# A minibinder against a Gilvibacter TonB C-terminal domain

An exposed β-strand edge poses a particular chemical problem: a partner has to replace the water on its backbone with well-aligned hydrogen bonds while fitting the side chains on either side. In this TonB C-terminal domain-containing protein from Gilvibacter, the edge lay beside a helix, among both nonpolar and basic residues. All structures here, and the binding verdicts drawn from them, were computed rather than measured.

Target sequence: MNRLFIVFLLACCSYITAQETTAVPFAILEQVPVYPGCKGDNLQLKACMSKSIQRFVNENFDLELVQNLGLPEGRHRLAAQFQISATGTIENVMIRGDYLQVNQELERVIKLIPNMQPGYQDGEAVAVNYSLPVLFAIAPDPDKKKKKRKKKNS

Starting 77-residue minibinder: MSILERIREKAEKLSKEEIEELADDAVDYALENGEFDYELFVMSPEEDPVESFVFALEEQGFSEEALEFVERKAEER

Co-folded model of the target and the binder:
Amino acid sequence: MNRLFIVFLLACCSYITAQETTAVPFAILEQVPVYPGCKGDNLQLKACMSKSIQRFVNENFDLELVQNLGLPEGRHRLAAQFQISATGTIENVMIRGDYLQVNQELERVIKLIPNMQPGYQDGEAVAVNYSLPVLFAIAPDPDKKKKKRKKKNS
Amino acid sequence: MSILERIREKAEKLSKEEIEELADDAVDYALENGEFDYELFVMSPEEDPVESFVFALEEQGFSEEALEFVERKAEER
């Protein structure tokens, strides 16, 4: 009987310790992660990181693969959420979107983001939460534009 | 002042959600006017969603007419 109580007490201590490692939101971070090649003060590093991530995703996302999925024309909204760990690695990638194959492609690209120097809060390296809203858009087919013009005659 | 700077000034008064709606409007306009066959419009979240939006507009190479449309939509909000 006493052995079961000891096991429960140890499990409670583990839960309490895990709660203290919550990642810091990017918006309130004192020192942002340093993306490779970024230089300057914290404000410059912040802008450089954001622009570097935007450009990286634009350059590496396989639009041709996704366009060939036969998705409806128009815009499609995605959101990536991930952490830059206390060691500067990309972790805990989650994608929200309507199409699995598009979500998988964005996840692949996010996982390719190069390692960074970690962010800091109160002089300590911390995990940092990061959100990346993405619009994916498919233009109307020129043949569909011809069909629309025919309908106007009706 | 440049069109991008005018958009920045007007967007600074908007919420993050309203800026995301402007991004939707910009992409819809570009698609309807044949500026792109297909595109990825990425906004990187940072403390300044306005600057992220303006950077995305610049990187996509939107036409002057499209940027004027975005300015009007920002002003209407």

The binder laid its single strand along target residues Pro133 to Ala139. Its second helix reached target Arg75 and Arg77, while its third helix and the loop after its strand met the target helix around Gln54. Each variant was built on the best design so far and compared with it.

## The binder strand and its flanks

The substitution p.Tyr38Ala, at the start of the binder strand, was favored by the calculation and carried forward. Tyrosine had rested against target Leu63 and Gln67, and alanine still reached both. The ring was apparently dispensable and may have been awkward to accommodate, although the contacts alone did not explain the gain.

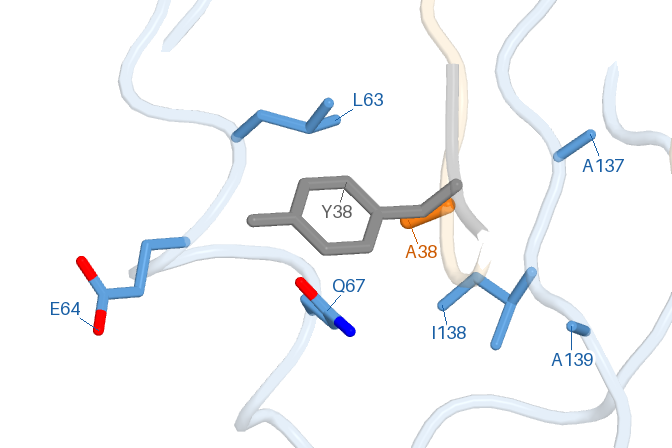
Binder p.Tyr38Ala is shown with the old side chain in gray, the new one in orange, and target residues including Leu63 and Gln67 in blue. Only one of the repeated predictions is pictured each time, with dashes for its possible hydrogen bonds; the discussion ignores those that don't recur across predictions.

In the loop after the strand, p.Ser44Gly made no appreciable difference and was not kept. Serine had touched target Ser50, Gln54 and Tyr130 and hydrogen-bonded to the last two, whereas glycine only grazed the surface. Neighboring binder residues found new contacts, Met43 with target Pro133 and Pro45 with target Phe26 and Ser50, which may have offset the loss.

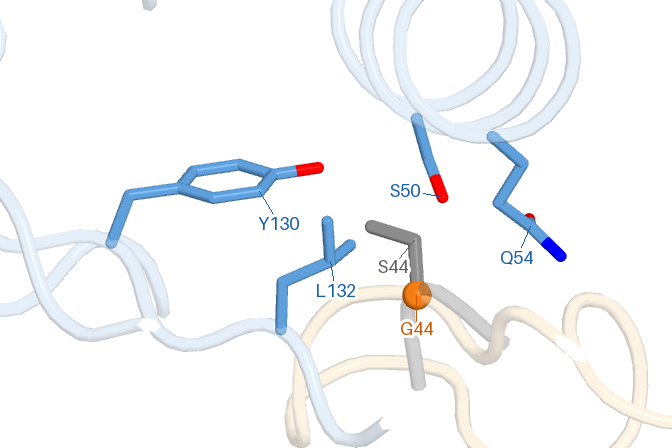
Binder p.Ser44Gly is shown with target Ser50, Gln54, Tyr130 and Leu132.

The calculation favored p.Glu20Phe, in the second helix, and this variant became the best design so far. Glutamate had no steady partner on the target, but phenylalanine settled against target Pro133. Aromatic faces pair well with proline rings, so the added nonpolar contact plausibly accounted for the improvement.

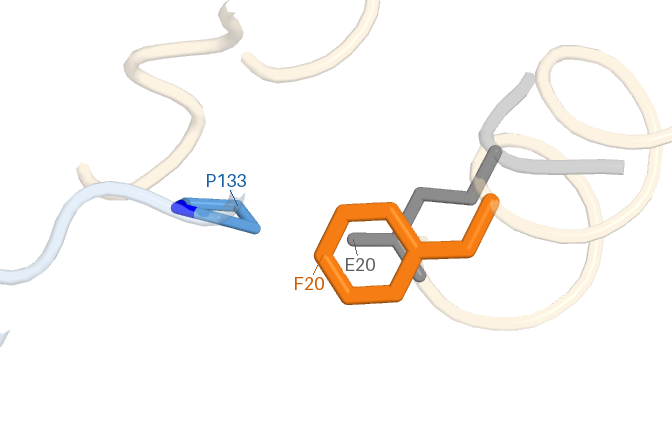
Binder p.Glu20Phe is shown with target Pro133.

## Between the target's strand and helix

In the middle of the binder strand, p.Leu40Glu was strongly disfavored, and leucine stayed. It had nestled among target Val57, Phe61, Leu63, Val134 and Phe136. Glutamate kept target Phe61 and Leu63 and met Asn58, but lost both valines and Phe136. A carboxylate is costly to strip of water, and this hydrophobic patch probably offered little in return.

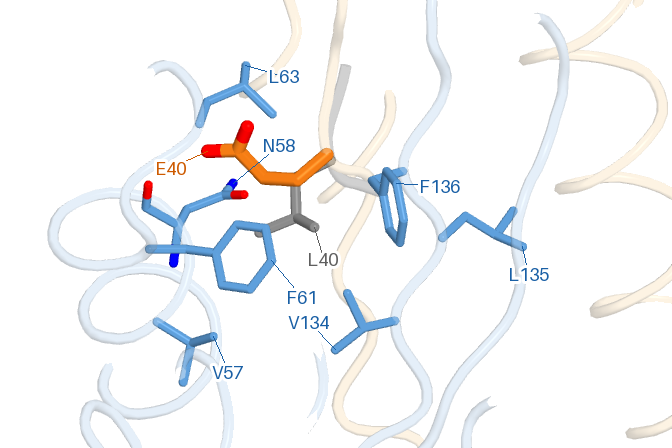
Binder p.Leu40Glu is shown among target Val57, Asn58, Phe61, Leu63, Val134 and Phe136.

Two residues along, p.Val42Trp was heavily disfavored by the calculation and dropped. Valine had fitted against target Gln54, Val57, Leu132 and Val134, with its backbone hydrogen-bonded to Gln54. Tryptophan merely leaned on that glutamine. Farther away, binder Leu40 lost target Val134, and binder Asp37 lost its backbone bond to target Ala139, suggesting that the bulky indole had pried the strand out of position.

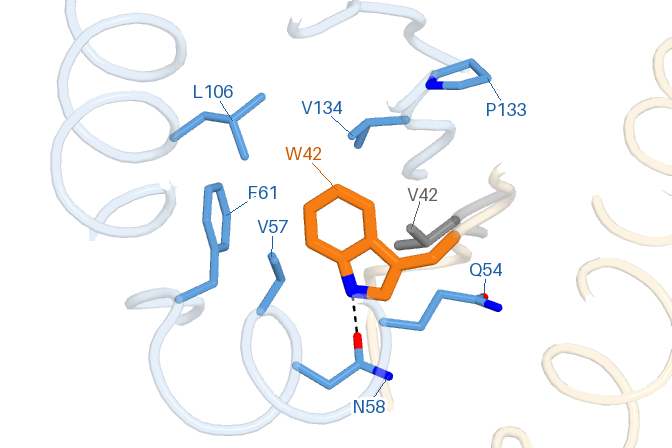
Binder p.Val42Trp is shown with target residues including Gln54, Val57 and Val134.

A variant combining p.Ala38Ser in the strand, p.Glu46Gln in the loop and p.Ser52Pro in the third helix was strongly disfavored and discarded. Beforehand, binder Ala38 had touched target Gln67, binder Glu46 had met target Phe26 and hydrogen-bonded to Ser131, and binder Ser52 had hydrogen-bonded to target Gln54. Afterward the binder could not be placed reliably, leaving no new contacts to interpret. Proline lacks an amide hydrogen and can disrupt a helix, but its effect could not be separated from the other two.

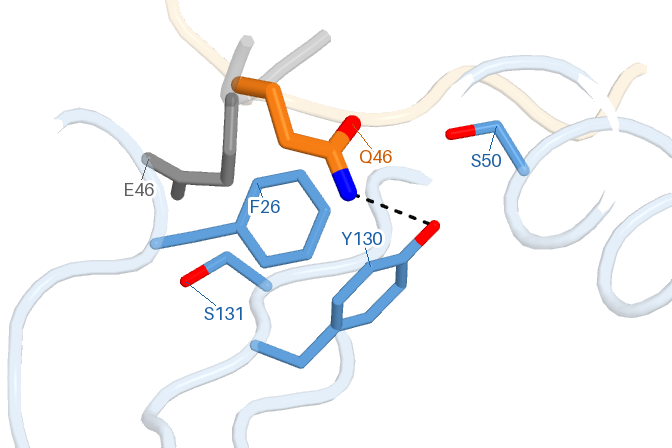
Binder p.Glu46Gln is shown with target Phe26, Ser50, Tyr130 and Ser131.

Together, p.Val42Glu in the strand and p.Phe55Trp and p.Glu59Gln in the third helix were disfavored by a wide margin, and none was retained. The prediction gave no trustworthy arrangement of the complex. The substitutions put a charge in valine's largely nonpolar seat, enlarged a ring that had lain against target Lys51 and Gln54, and neutralized the salt-bridge partner of target Arg55. Any or all could have contributed.

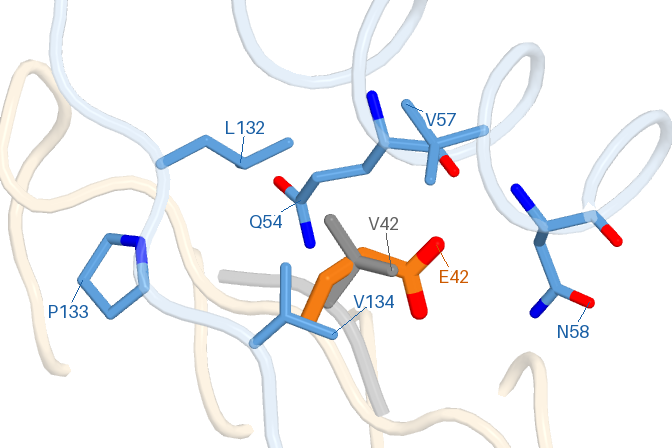
Binder p.Val42Glu is shown with target residues including Gln54, Val57, Leu132 and Val134.

## The rim of the interface

The calculation disfavored p.Glu39Trp, in the binder strand, so it was set aside. Both residues made the same backbone hydrogen bond with target Ala137, and the indole found no contact of its own. Elsewhere, binder Leu31 gained target Ile138 while binder Ser44 lost target Ser50. These small shifts did not clearly explain the decline.

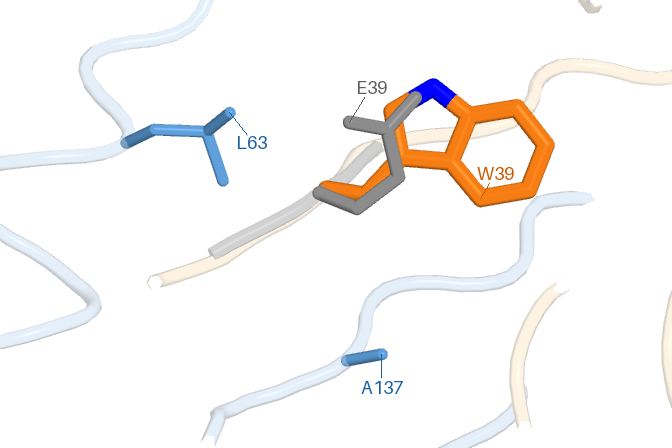
Binder p.Glu39Trp is shown with target Leu63 and Ala137.

On the second helix, p.Asp24Ala was neither favored nor disfavored, and aspartate remained. Alanine still touched target Arg75 but gave up the salt bridges to that residue and target Arg77. Exposed ion pairs often add little because water competes for both charges, and binder Asp28 was still there to pair with target Arg75.

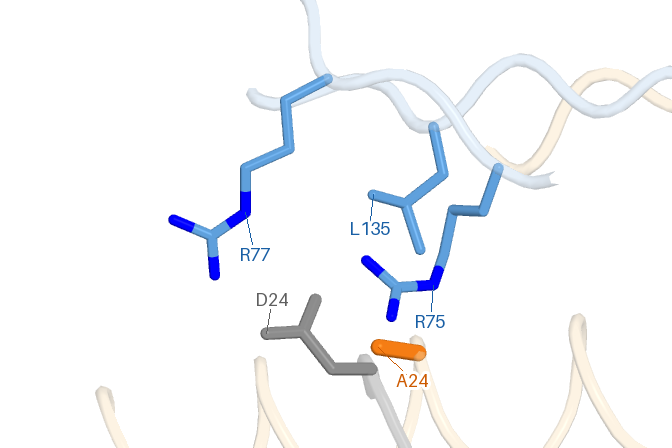
Binder p.Asp24Ala is shown with target Arg75, Arg77 and Leu135.

The loop substitution p.Glu47Met was disfavored and went no further. Glutamate had lain against target Phe26 and Lys46, whereas methionine moved to target Ala47 and Ser50, and binder Ser44 lost its hydrogen bond to that serine. An acidic side chain may have suited the lysine's surroundings better than a neutral thioether.

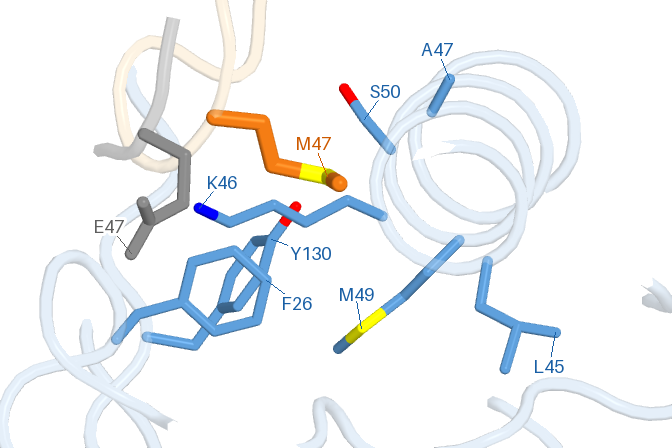
Binder p.Glu47Met is shown with target residues including Phe26, Lys46, Ala47 and Ser50.

## Along the paired backbones

Back at the start of the strand, p.Ala38Leu was disfavored by the calculation, leaving alanine in place. Alanine had sat against target Gln67, but leucine lost that contact and only brushed target Ala137. Since alanine had also outperformed tyrosine, the simplest inference was that this position suited a small side chain.

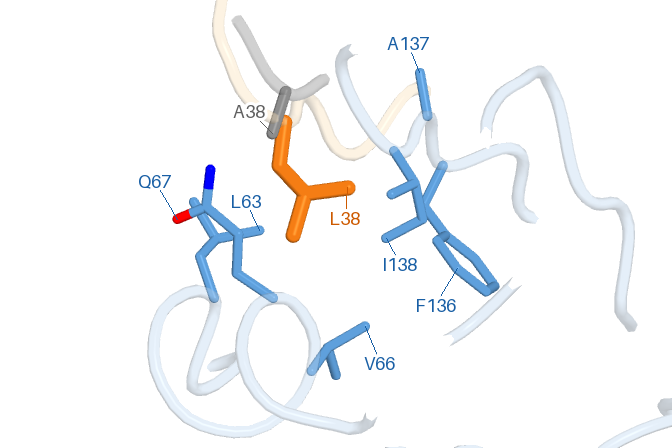
Binder p.Ala38Leu is shown with target residues including Leu63, Gln67 and Ala137.

Next door, p.Glu39Ile was favored and joined the best design so far. Isoleucine preserved the backbone hydrogen bond to target Ala137 and added nonpolar contact with it, while binder Leu31 gained target Ile138 and binder Ala38 regained target Leu63. Given the tryptophan result, hydrophobicity alone was an unlikely explanation. A compact, β-branched residue may have both supported the strand and fitted the surface.

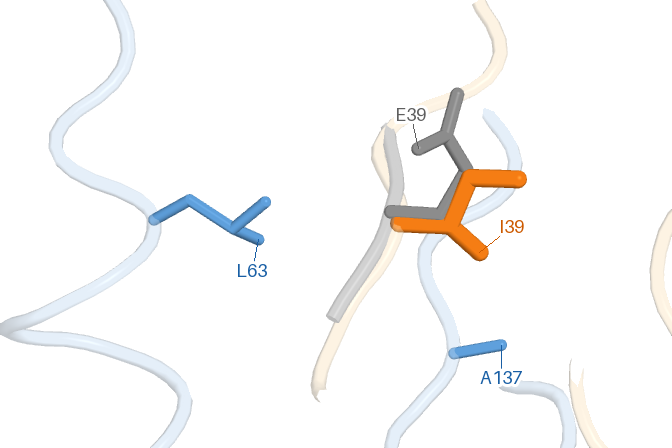
Binder p.Glu39Ile is shown with target Leu63 and Ala137.

With p.Pro45Gly in the loop, the calculation favored the variant, and glycine was carried forward. Proline's contact with target Pro133 gave way to a backbone hydrogen bond between glycine and target Ser131, while binder Met43 settled against target Pro133. Glycine has an amide hydrogen and torsional freedom that proline lacks, and either could have helped extend the backbone pairing.

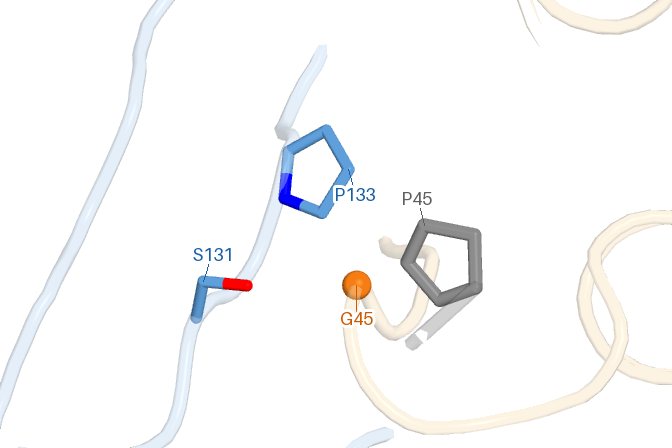
Binder p.Pro45Gly is shown with target Ser131 and Pro133.

## The binder helices and the strand beside them

In the first helix, p.Glu5Asp left the prediction essentially unchanged and was not adopted. Neither acid made lasting contact with the target, so shortening the side chain while keeping its charge presumably mattered little.

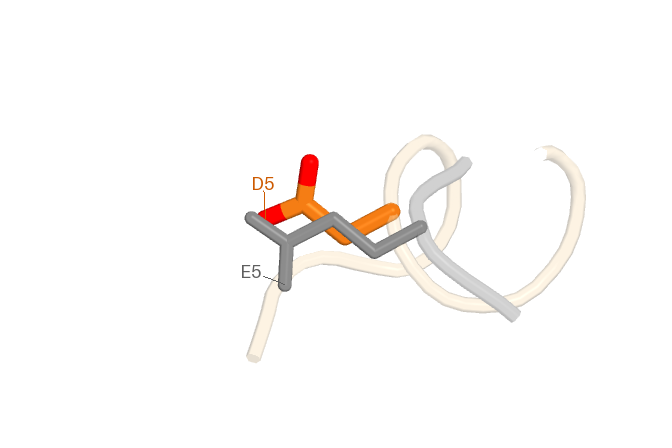
Binder p.Glu5Asp is shown with no target residue near enough to be drawn.

The calculation was indifferent to p.Phe41Val in the strand, and phenylalanine stayed. Valine kept the backbone hydrogen bond with target Leu135 but lost the ring's contact with that residue. This position seemed to contribute mainly through its backbone, which a good strand former such as valine could maintain.

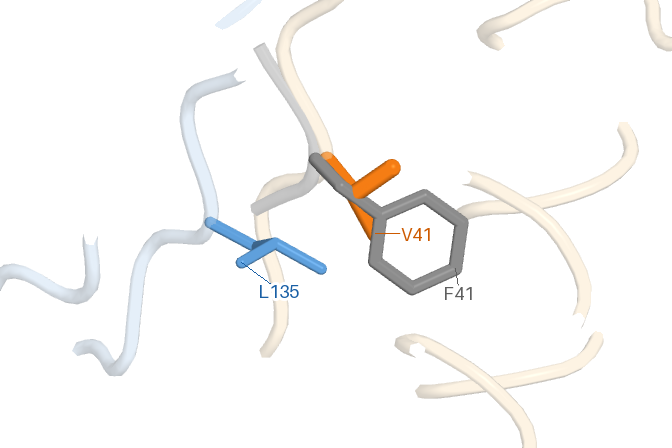
Binder p.Phe41Val is shown with target Leu135.

The combination of p.Lys16Glu in the second helix, p.Asp48Pro in the loop and p.Gln60Asn in the third helix was favored, and all three were kept. Binder positions 16 and 48 had no stable target contact before or after. Binder Asn60 hydrogen-bonded to target Asn58, which glutamine had scarcely reached. In the binder loop, the Glu46 backbone bonded to target Lys46, and Glu47 gained a salt bridge to that lysine and a hydrogen bond to target Ser50. Proline may have stiffened the loop, and the charge reversal may have suited a basic target, but no substitution could be credited individually.

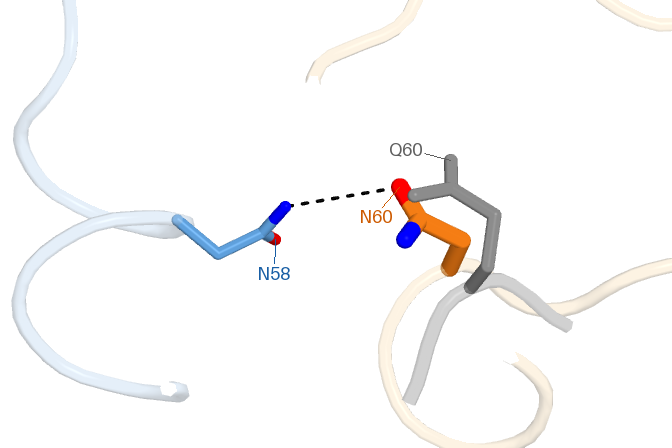
Binder p.Gln60Asn is shown with target Asn58.

Just before the strand, p.Asp37Lys came out about even and was not taken up. Lysine lost aspartate's salt bridge to target Lys145 but retained the backbone hydrogen bond with target Ala139. Tolerance of a full charge reversal suggested that this ion pair contributed little.

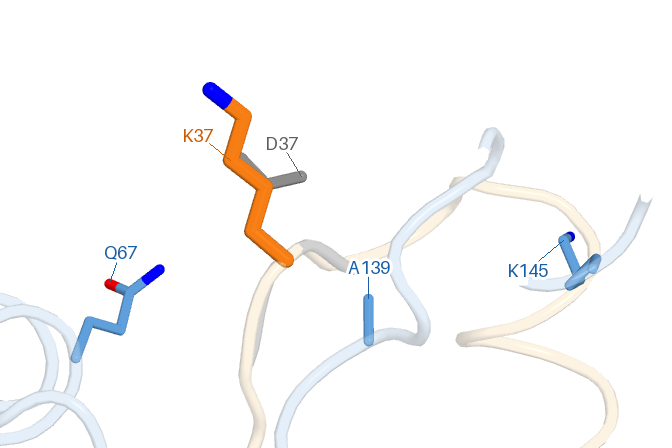
Binder p.Asp37Lys is shown with target Gln67, Ala139 and Lys145.

## The whole interface

The overall best design carried p.Lys16Glu, p.Glu20Phe, p.Tyr38Ala, p.Glu39Ile, p.Pro45Gly, p.Asp48Pro and p.Gln60Asn. The calculation strongly favored it over the starting design, and its interface was predicted with confidence.

Final sequence: MSILERIREKAEKLSEEEIFELADDAVDYALENGEFDAILFVMSGEEPPVESFVFALEENGFSEEALEFVERKAEER

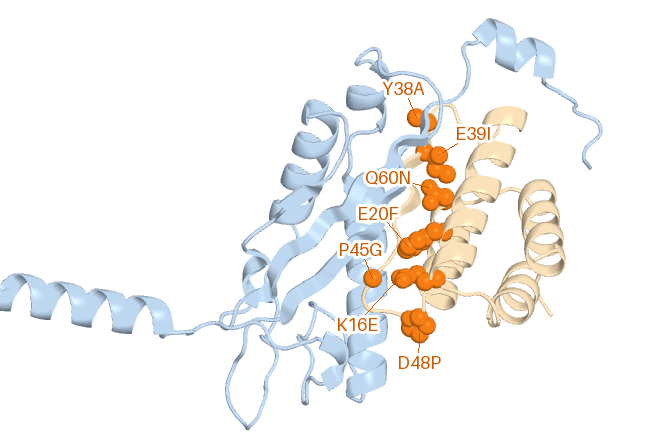
The final complex is shown with the target in pale blue, the binder in pale orange, and side chains that differ from the start as orange spheres.

The predictions favored a binder whose backbone paired with the target edge from Ser131 to Ala139, through binder positions 37, 39, 41, 43 and 45. Binder Leu40 and Val42 appeared to anchor it, placing modest aliphatic side chains between the target's helix and strand. Around them, the preferred binder residues were a small alanine at 38, a β-branched isoleucine at 39, glycine at 45, and an aromatic ring at 20 against target Pro133. Glutamate was preferred to methionine at binder position 47, near target Lys46, while binder Glu16, Pro48 and Asn60 were supported only as a group.

The salt bridges from binder positions 24 and 37 were individually expendable in the models. The clearest things to avoid, as predicted, were a buried charge at binder position 40 and great bulk at 42, followed by larger side chains at 38 and tryptophan at 39.